User: The target is a TetR family transcriptional regulator from Thermodesulfobacteriota.

Target sequence: MKRDARQAILDAGAELVHRQGFNNTGIKEILDAAGVPKGSFYFYFPSKEAFGLALIEHYRAASAAASGRLLADASVPPLDRLRNFFAGVRGRFADWGCERGCPFGNLAQELADLSPEMRKSLQGSLDAMSERIAGLLREAAERGDLPAGLDPDDTAAFVMDAWEGAILRMKTQKNVEPLLRFERLVCGSLLGMPVPGNGAAGQQKSDRAEPAG

Starting minibinder: MKEEFIRLYQEVDAIYRELGLSPNFEDHLAYLGGDVPVTEEDLELAESTLEFAREQKAKADAKKR

Advisor: All structures and effects on binding described here are computed predictions, not measurements.

User: What does the change T49L do to the binder?

Advisor: Thr49, in the binder's third helix, only grazes target Gly39 and Tyr42. Leucine is predicted to diminish binding, so the starting design remains the parent sequence. The variant has no reliable placement on the target, perhaps because a larger side chain lacks room here.

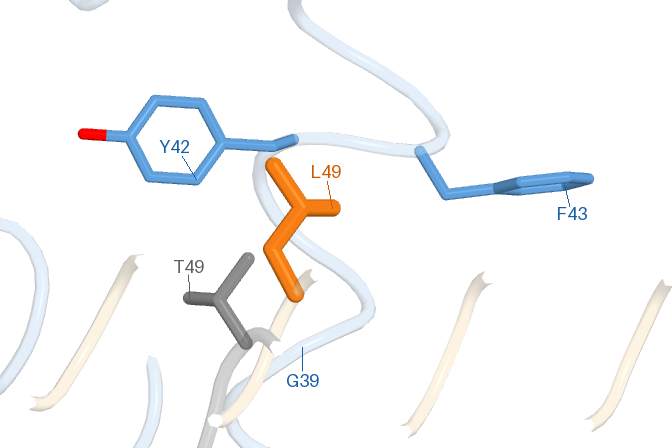
T49L is shown with the old side chain gray, the new one orange, and target Gly39, Tyr42 and Phe43 blue. Each close-up shows one of several predicted models, with close polar atoms joined by dashes; the description keeps to bonds found in a majority of the models.

User: What about L21H, F25Y and F52V together?

Advisor: Binder Leu21, in a loop, touches target Phe43, and Phe25, in the second helix, touches target Tyr42. Phe52, in the third, covers target Pro37, Gly39, Ser40 and Phe43. These changes are predicted to diminish binding, leaving the complex uncertain. Lost hydrophobic contact is plausible, though no single change can be blamed.

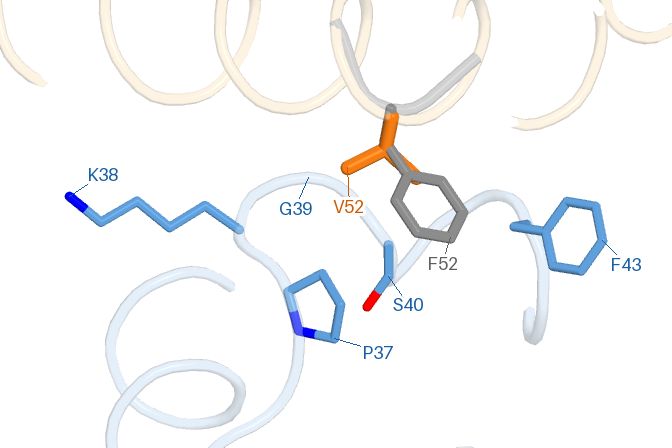
F52V is overlaid on the parent's pose beside target Pro37 through Ser40 and Phe43.

User: How do F25S, E26R and S48E fare?

Advisor: Binder Phe25 rests on target Tyr42, its neighbor Glu26 has no lasting contact, and third-helix Ser48 meets target Lys38. This variant is predicted to boost binding and becomes the parent sequence.

Ser25 gives up its contact, but Arg26 forms a salt bridge with target Glu49, and Glu48 forms one with target Lys28 while still touching Lys38. The binder shifts: its Tyr16 hydrogen-bonds to the backbone of target Phe43, its Asn24 meets target Tyr42, and its Asp27 replaces His28 as that tyrosine's hydrogen-bond partner. Complementary charges probably help, but their effect cannot be separated from the shift.

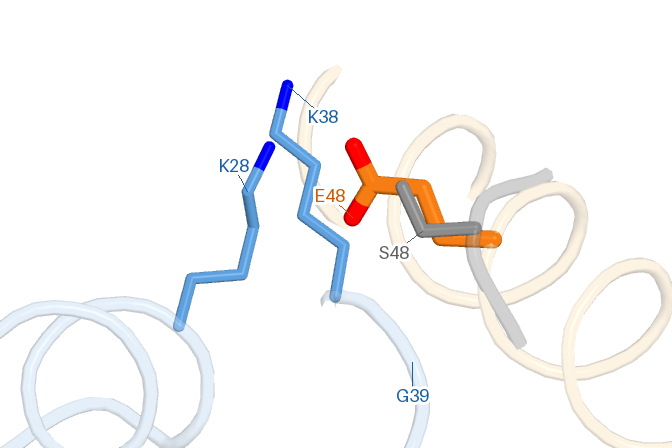
S48E is shown with target Lys28, Lys38 and Gly39.

User: What happens with N24P?

Advisor: Binder Asn24 lies in the loop, against target Tyr42 and Pro46. Proline is predicted to boost binding and is carried forward. It keeps the Tyr42 contact, and binder Ser25 gains a backbone-to-backbone hydrogen bond with target Pro46, although binder Asp27 loses contacts with target Tyr42, Ser47 and Lys48. Proline may stiffen the loop in a suitable shape.

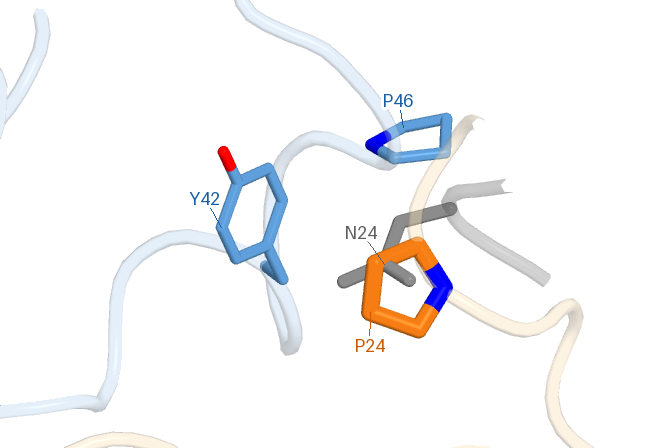
N24P appears beside target Tyr42 and Pro46.

User: And Y9E, E44P, L45F and E48Q?

Advisor: Tyr9, in the binder's first helix, touches target Tyr42. In the third, Glu44 brushes target Lys28, Leu45 contacts target Ile27 and Lys28, and Glu48 pairs with that lysine. The set is predicted to diminish binding sharply, and no dependable complex emerges. Losing a ring and a salt bridge could contribute, as could putting proline in a helix.

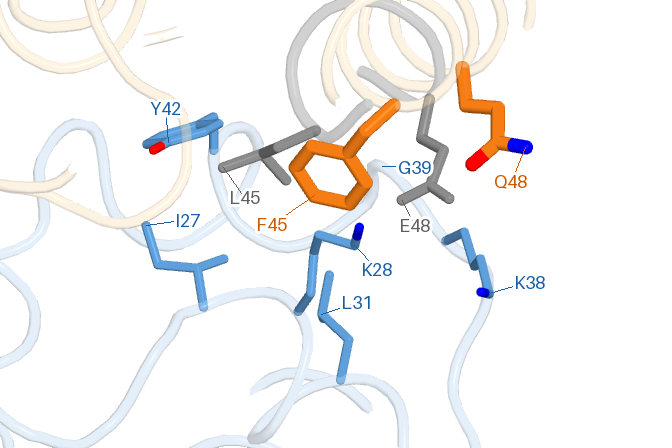
L45F and E48Q are shown with target residues including Ile27, Lys28 and Lys38.

User: Does I6D matter?

Advisor: Ile6, in the binder's first helix, has no persistent target contact. Aspartate is predicted to diminish binding. It makes no contact either, but binder Tyr9 loses its hold on target Tyr42, suggesting that the charge disturbs the binder's own packing.

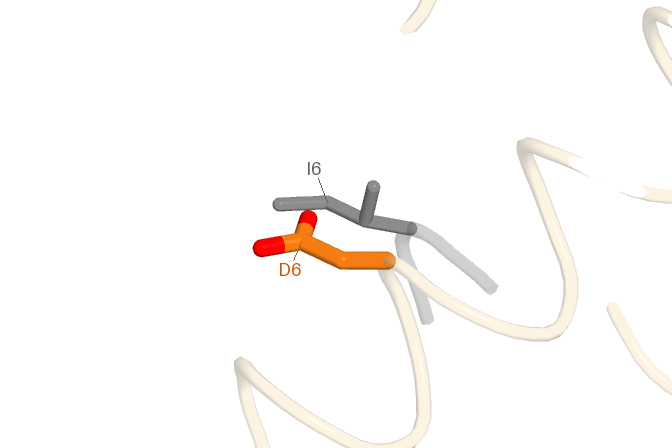
I6D is shown with no target residue close enough to draw.

User: What does E48M do?

Advisor: Binder Glu48 bridges to target Lys28 and leans on Lys38. The change is predicted to diminish binding. Methionine touches both lysines but cannot form a salt bridge, so the negative charge appears useful.

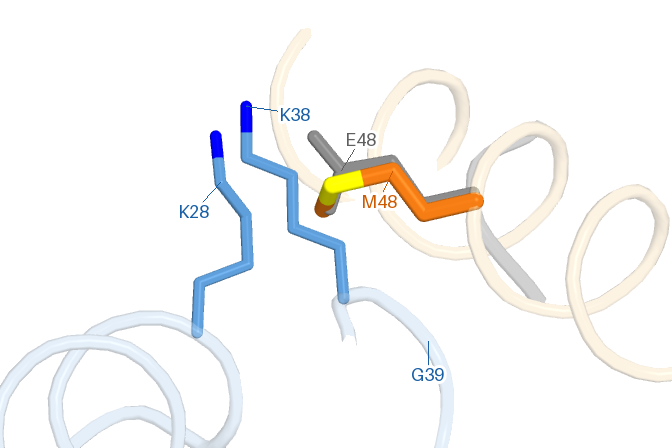
E48M appears with target Lys28, Lys38 and Gly39.

User: How about Y16M, T49H and F52H?

Advisor: Tyr16, in the binder's first helix, contacts target Tyr42 and Phe43 and hydrogen-bonds to the latter's backbone. Binder Thr49 skims target Gly39 and Tyr42, while binder Phe52 covers the patch around Gly39. This variant is predicted to diminish binding greatly. Its placement is unresolved, possibly because methionine and histidine cannot reproduce the large rings' contacts, or because His49 crowds the interface.

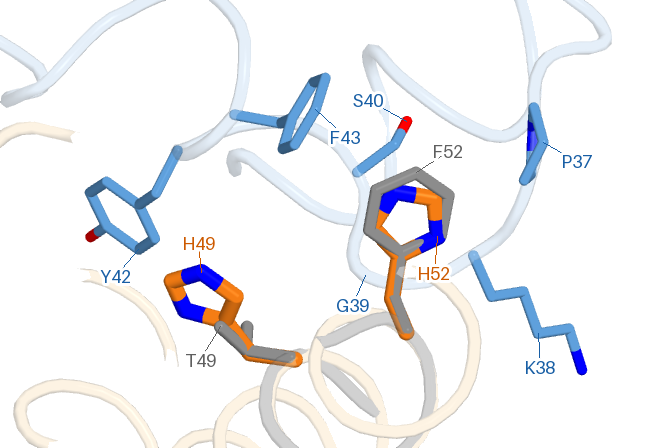
F52H and T49H are overlaid on the parent's pose near target Pro37 through Ser40, Tyr42 and Phe43.

User: What follows from Y16N, E44R and E48Y?

Advisor: Binder Tyr16 sits against target Tyr42 and Phe43, while both glutamates face target Lys28, Glu48 forming the salt bridge. Binding is predicted to diminish steeply, with no trustworthy arrangement of the pair. Likely causes include losing the Tyr16 ring and replacing negative charge with positive near a lysine.

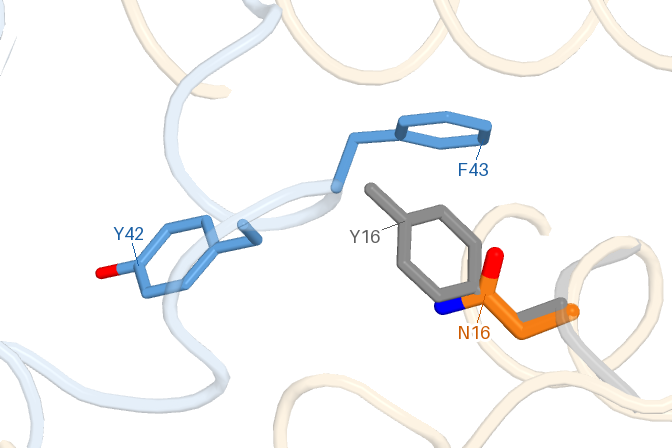
Y16N is laid onto the parent's pose beside target Tyr42 and Phe43.

User: What about F52A alone?

Advisor: Binder Phe52 spans target Pro37, Gly39, Ser40 and Phe43. Alanine is predicted to diminish binding severely, and the binder finds no definite position. Glycine leaves the target's backbone exposed, and a broad ring probably covers it as a methyl group cannot.

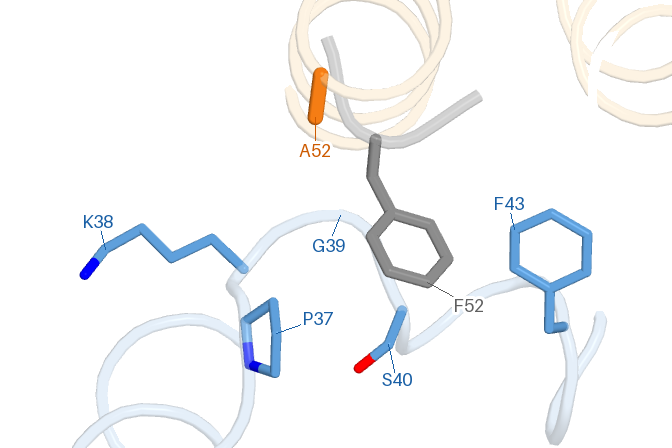
F52A is shown with target Pro37 through Ser40 and Phe43.

User: And Y9N, P24M, E48Y and F52T?

Advisor: Binder Tyr9 and Pro24 touch target Tyr42, Glu48 pairs with target Lys28, and Phe52 covers the target's Gly39 patch. Together the changes are predicted to diminish binding greatly, leaving no credible complex. Losing Phe52 might suffice, judging from alanine, but it is not isolated here.

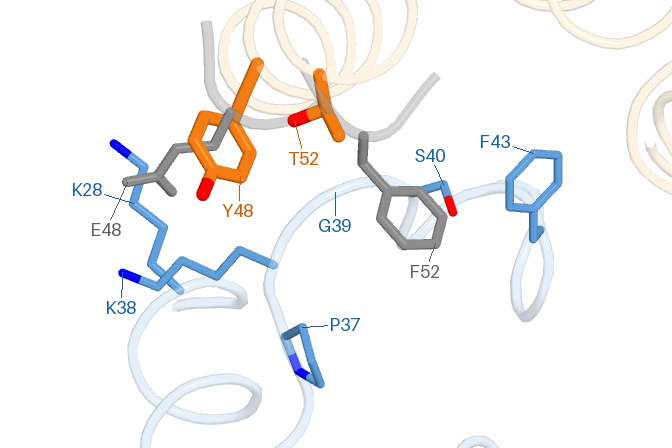
F52T and E48Y appear with target Lys28, Pro37 through Ser40 and Phe43.

User: What is the effect of Q56Y?

Advisor: Gln56, in the binder's third helix, lies against target Phe43. Tyrosine is predicted to diminish binding. It touches the same residue, so the contacts do not explain the result.

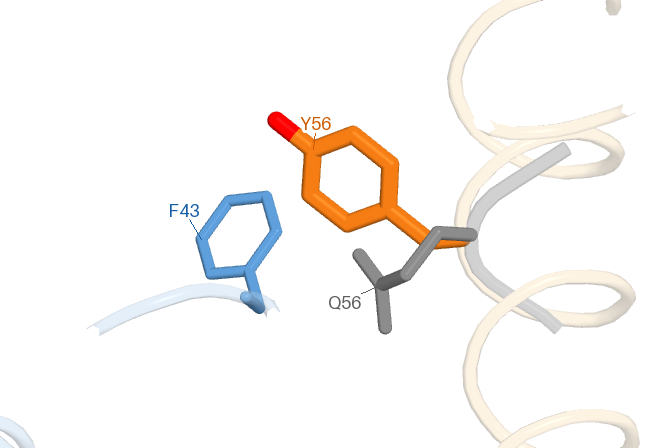
Q56Y is shown beside target Phe43.

User: How do Y9W, S22P, H28Y and Y31K fare?

Advisor: Binder Tyr9 rests on target Tyr42, which binder His28 only brushes. The binder's loop Ser22 and second-helix Tyr31 have no stable contacts. This variant is predicted to boost binding strongly and becomes the parent sequence.

Trp9 keeps the contact with target Tyr42 and Pro22 reaches target Pro46, while Tyr28 and Lys31 make no lasting contact. Binder Arg26 regains its salt bridge with target Glu49, and binder Asp27 touches and hydrogen-bonds to target Tyr42, though binder Ser25 loses its backbone bond. A broader ring and stiffer loop may help, but the credit belongs to the set.

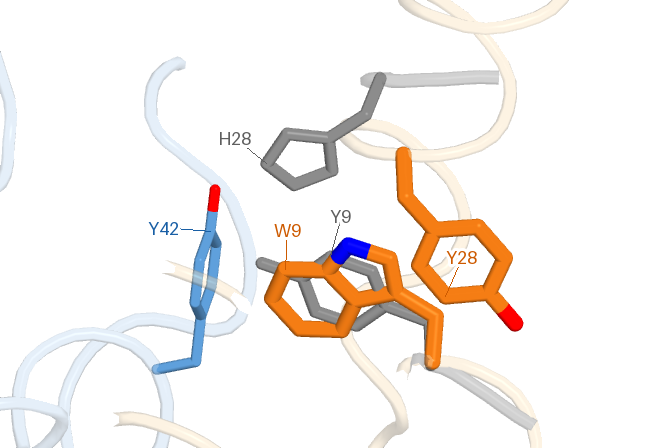
Y9W and H28Y are shown with target Tyr42.

User: What does T49L do in this parent sequence?

Advisor: Binder Thr49 still just reaches target Gly39 and Tyr42. Here leucine is predicted to diminish binding sharply. Placement is again uncertain, consistent with limited room in both backgrounds.

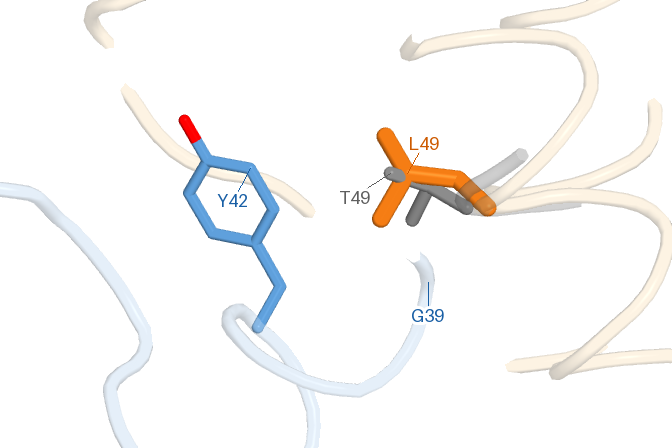
T49L appears beside target Gly39 and Tyr42.

User: What about D27S, E48Y and T49M?

Advisor: Asp27, in the binder's second helix, touches target Tyr42 and Ser47 and hydrogen-bonds to Tyr42 and the Lys48 backbone. Binder Glu48 pairs with target Lys28, and binder Thr49 grazes target Gly39 and Tyr42. The combination is predicted to diminish binding greatly. No clear complex forms, perhaps reflecting both lost polar contacts and crowding.

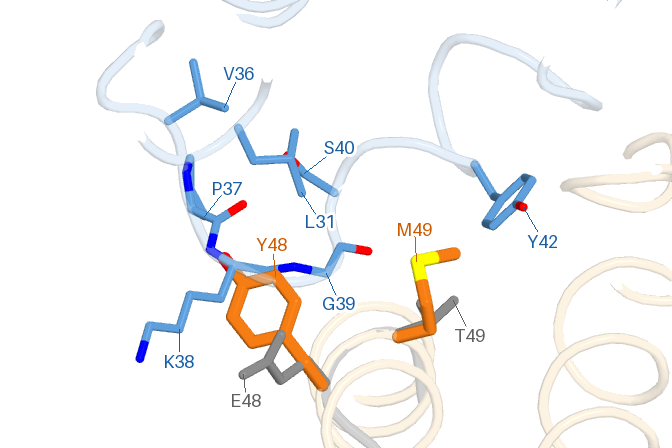
E48Y and T49M are overlaid on the parent's pose near target residues including Lys38, Gly39 and Tyr42.

User: And D27T by itself?

Advisor: Binder Asp27 links target Tyr42, Ser47 and the Lys48 backbone. Threonine is predicted to diminish binding severely. Only the Ser47 contact survives here, and binder Arg26 loses its bridge to target Glu49. A hydroxyl apparently cannot replace the carboxylate in accepting these hydrogen bonds.

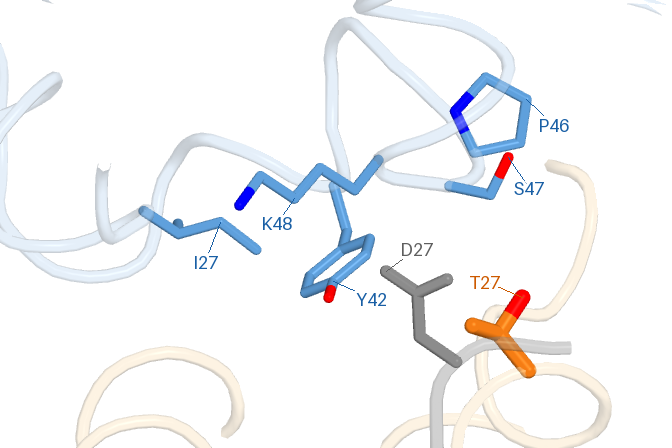
D27T is shown with target Ile27, Tyr42, Pro46, Ser47 and Lys48.

User: What happens with P24I, D27Q and F52S?

Advisor: Binder Pro24 touches target Tyr42, Asp27 bonds to target Tyr42 and Lys48, and Phe52 covers the target's Gly39 patch. Binding is predicted to diminish steeply, with no settled placement. That fits the single changes at binder positions 27 and 52, while the effect of Ile24 remains unknown.

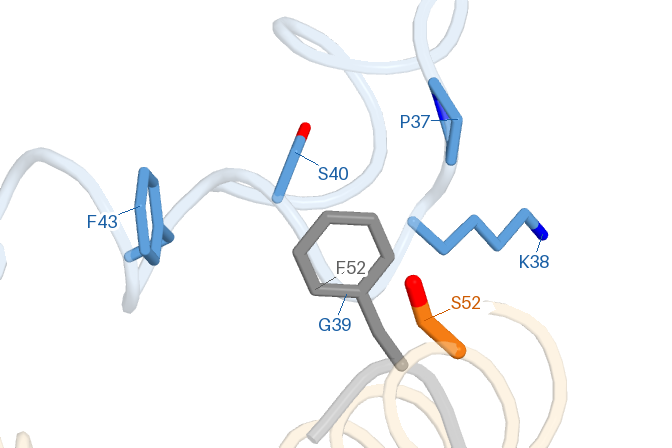
F52S appears with target Pro37 through Ser40 and Phe43.

User: Which design is best overall?

Advisor: The variant carrying Y9W, S22P, N24P, F25S, E26R, H28Y, Y31K and S48E is predicted to bind far better than the start, with a confidently modelled interface.

Its sequence: MKEEFIRLWQEVDAIYRELGLPPPSRDYLAKLGGDVPVTEEDLELAEETLEFAREQKAKADAKKR

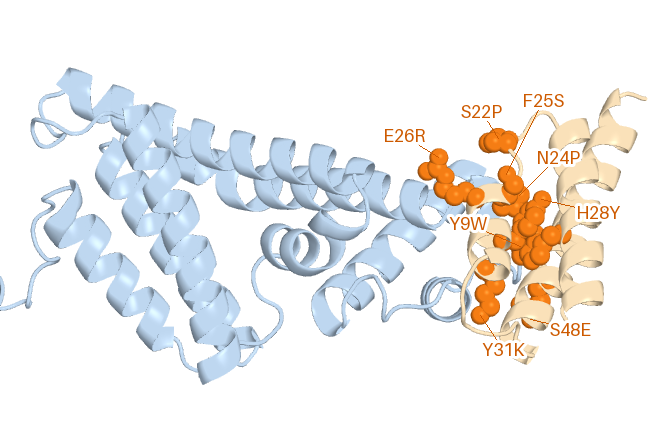
The whole complex shows the target pale blue, the binder pale orange, and side chains that differ from the start as orange spheres.

User: What does this target want from a binder?

Advisor: The predictions favor hydrophobic cover for target Tyr42, Phe43 and the Gly39 patch. Binder Phe52 has the clearest support, accompanied by aromatic Trp9 and Tyr16, with Leu21 and Gln56 also meeting target Phe43. Proline is favored at binder position 24, and possibly at 22.

Around this core, they favor binder Asp27 for hydrogen bonds and Glu48 opposite target Lys28. In the best design, binder Glu44 also bridges to that lysine, Leu45 contacts target Ile27, and Arg26 pairs with target Glu49, though none is tested alone.

They disfavor shrinking binder Phe52, replacing the carboxylates at 27 or 48, adding bulk at 49, and placing aspartate at 6 or tyrosine at 56.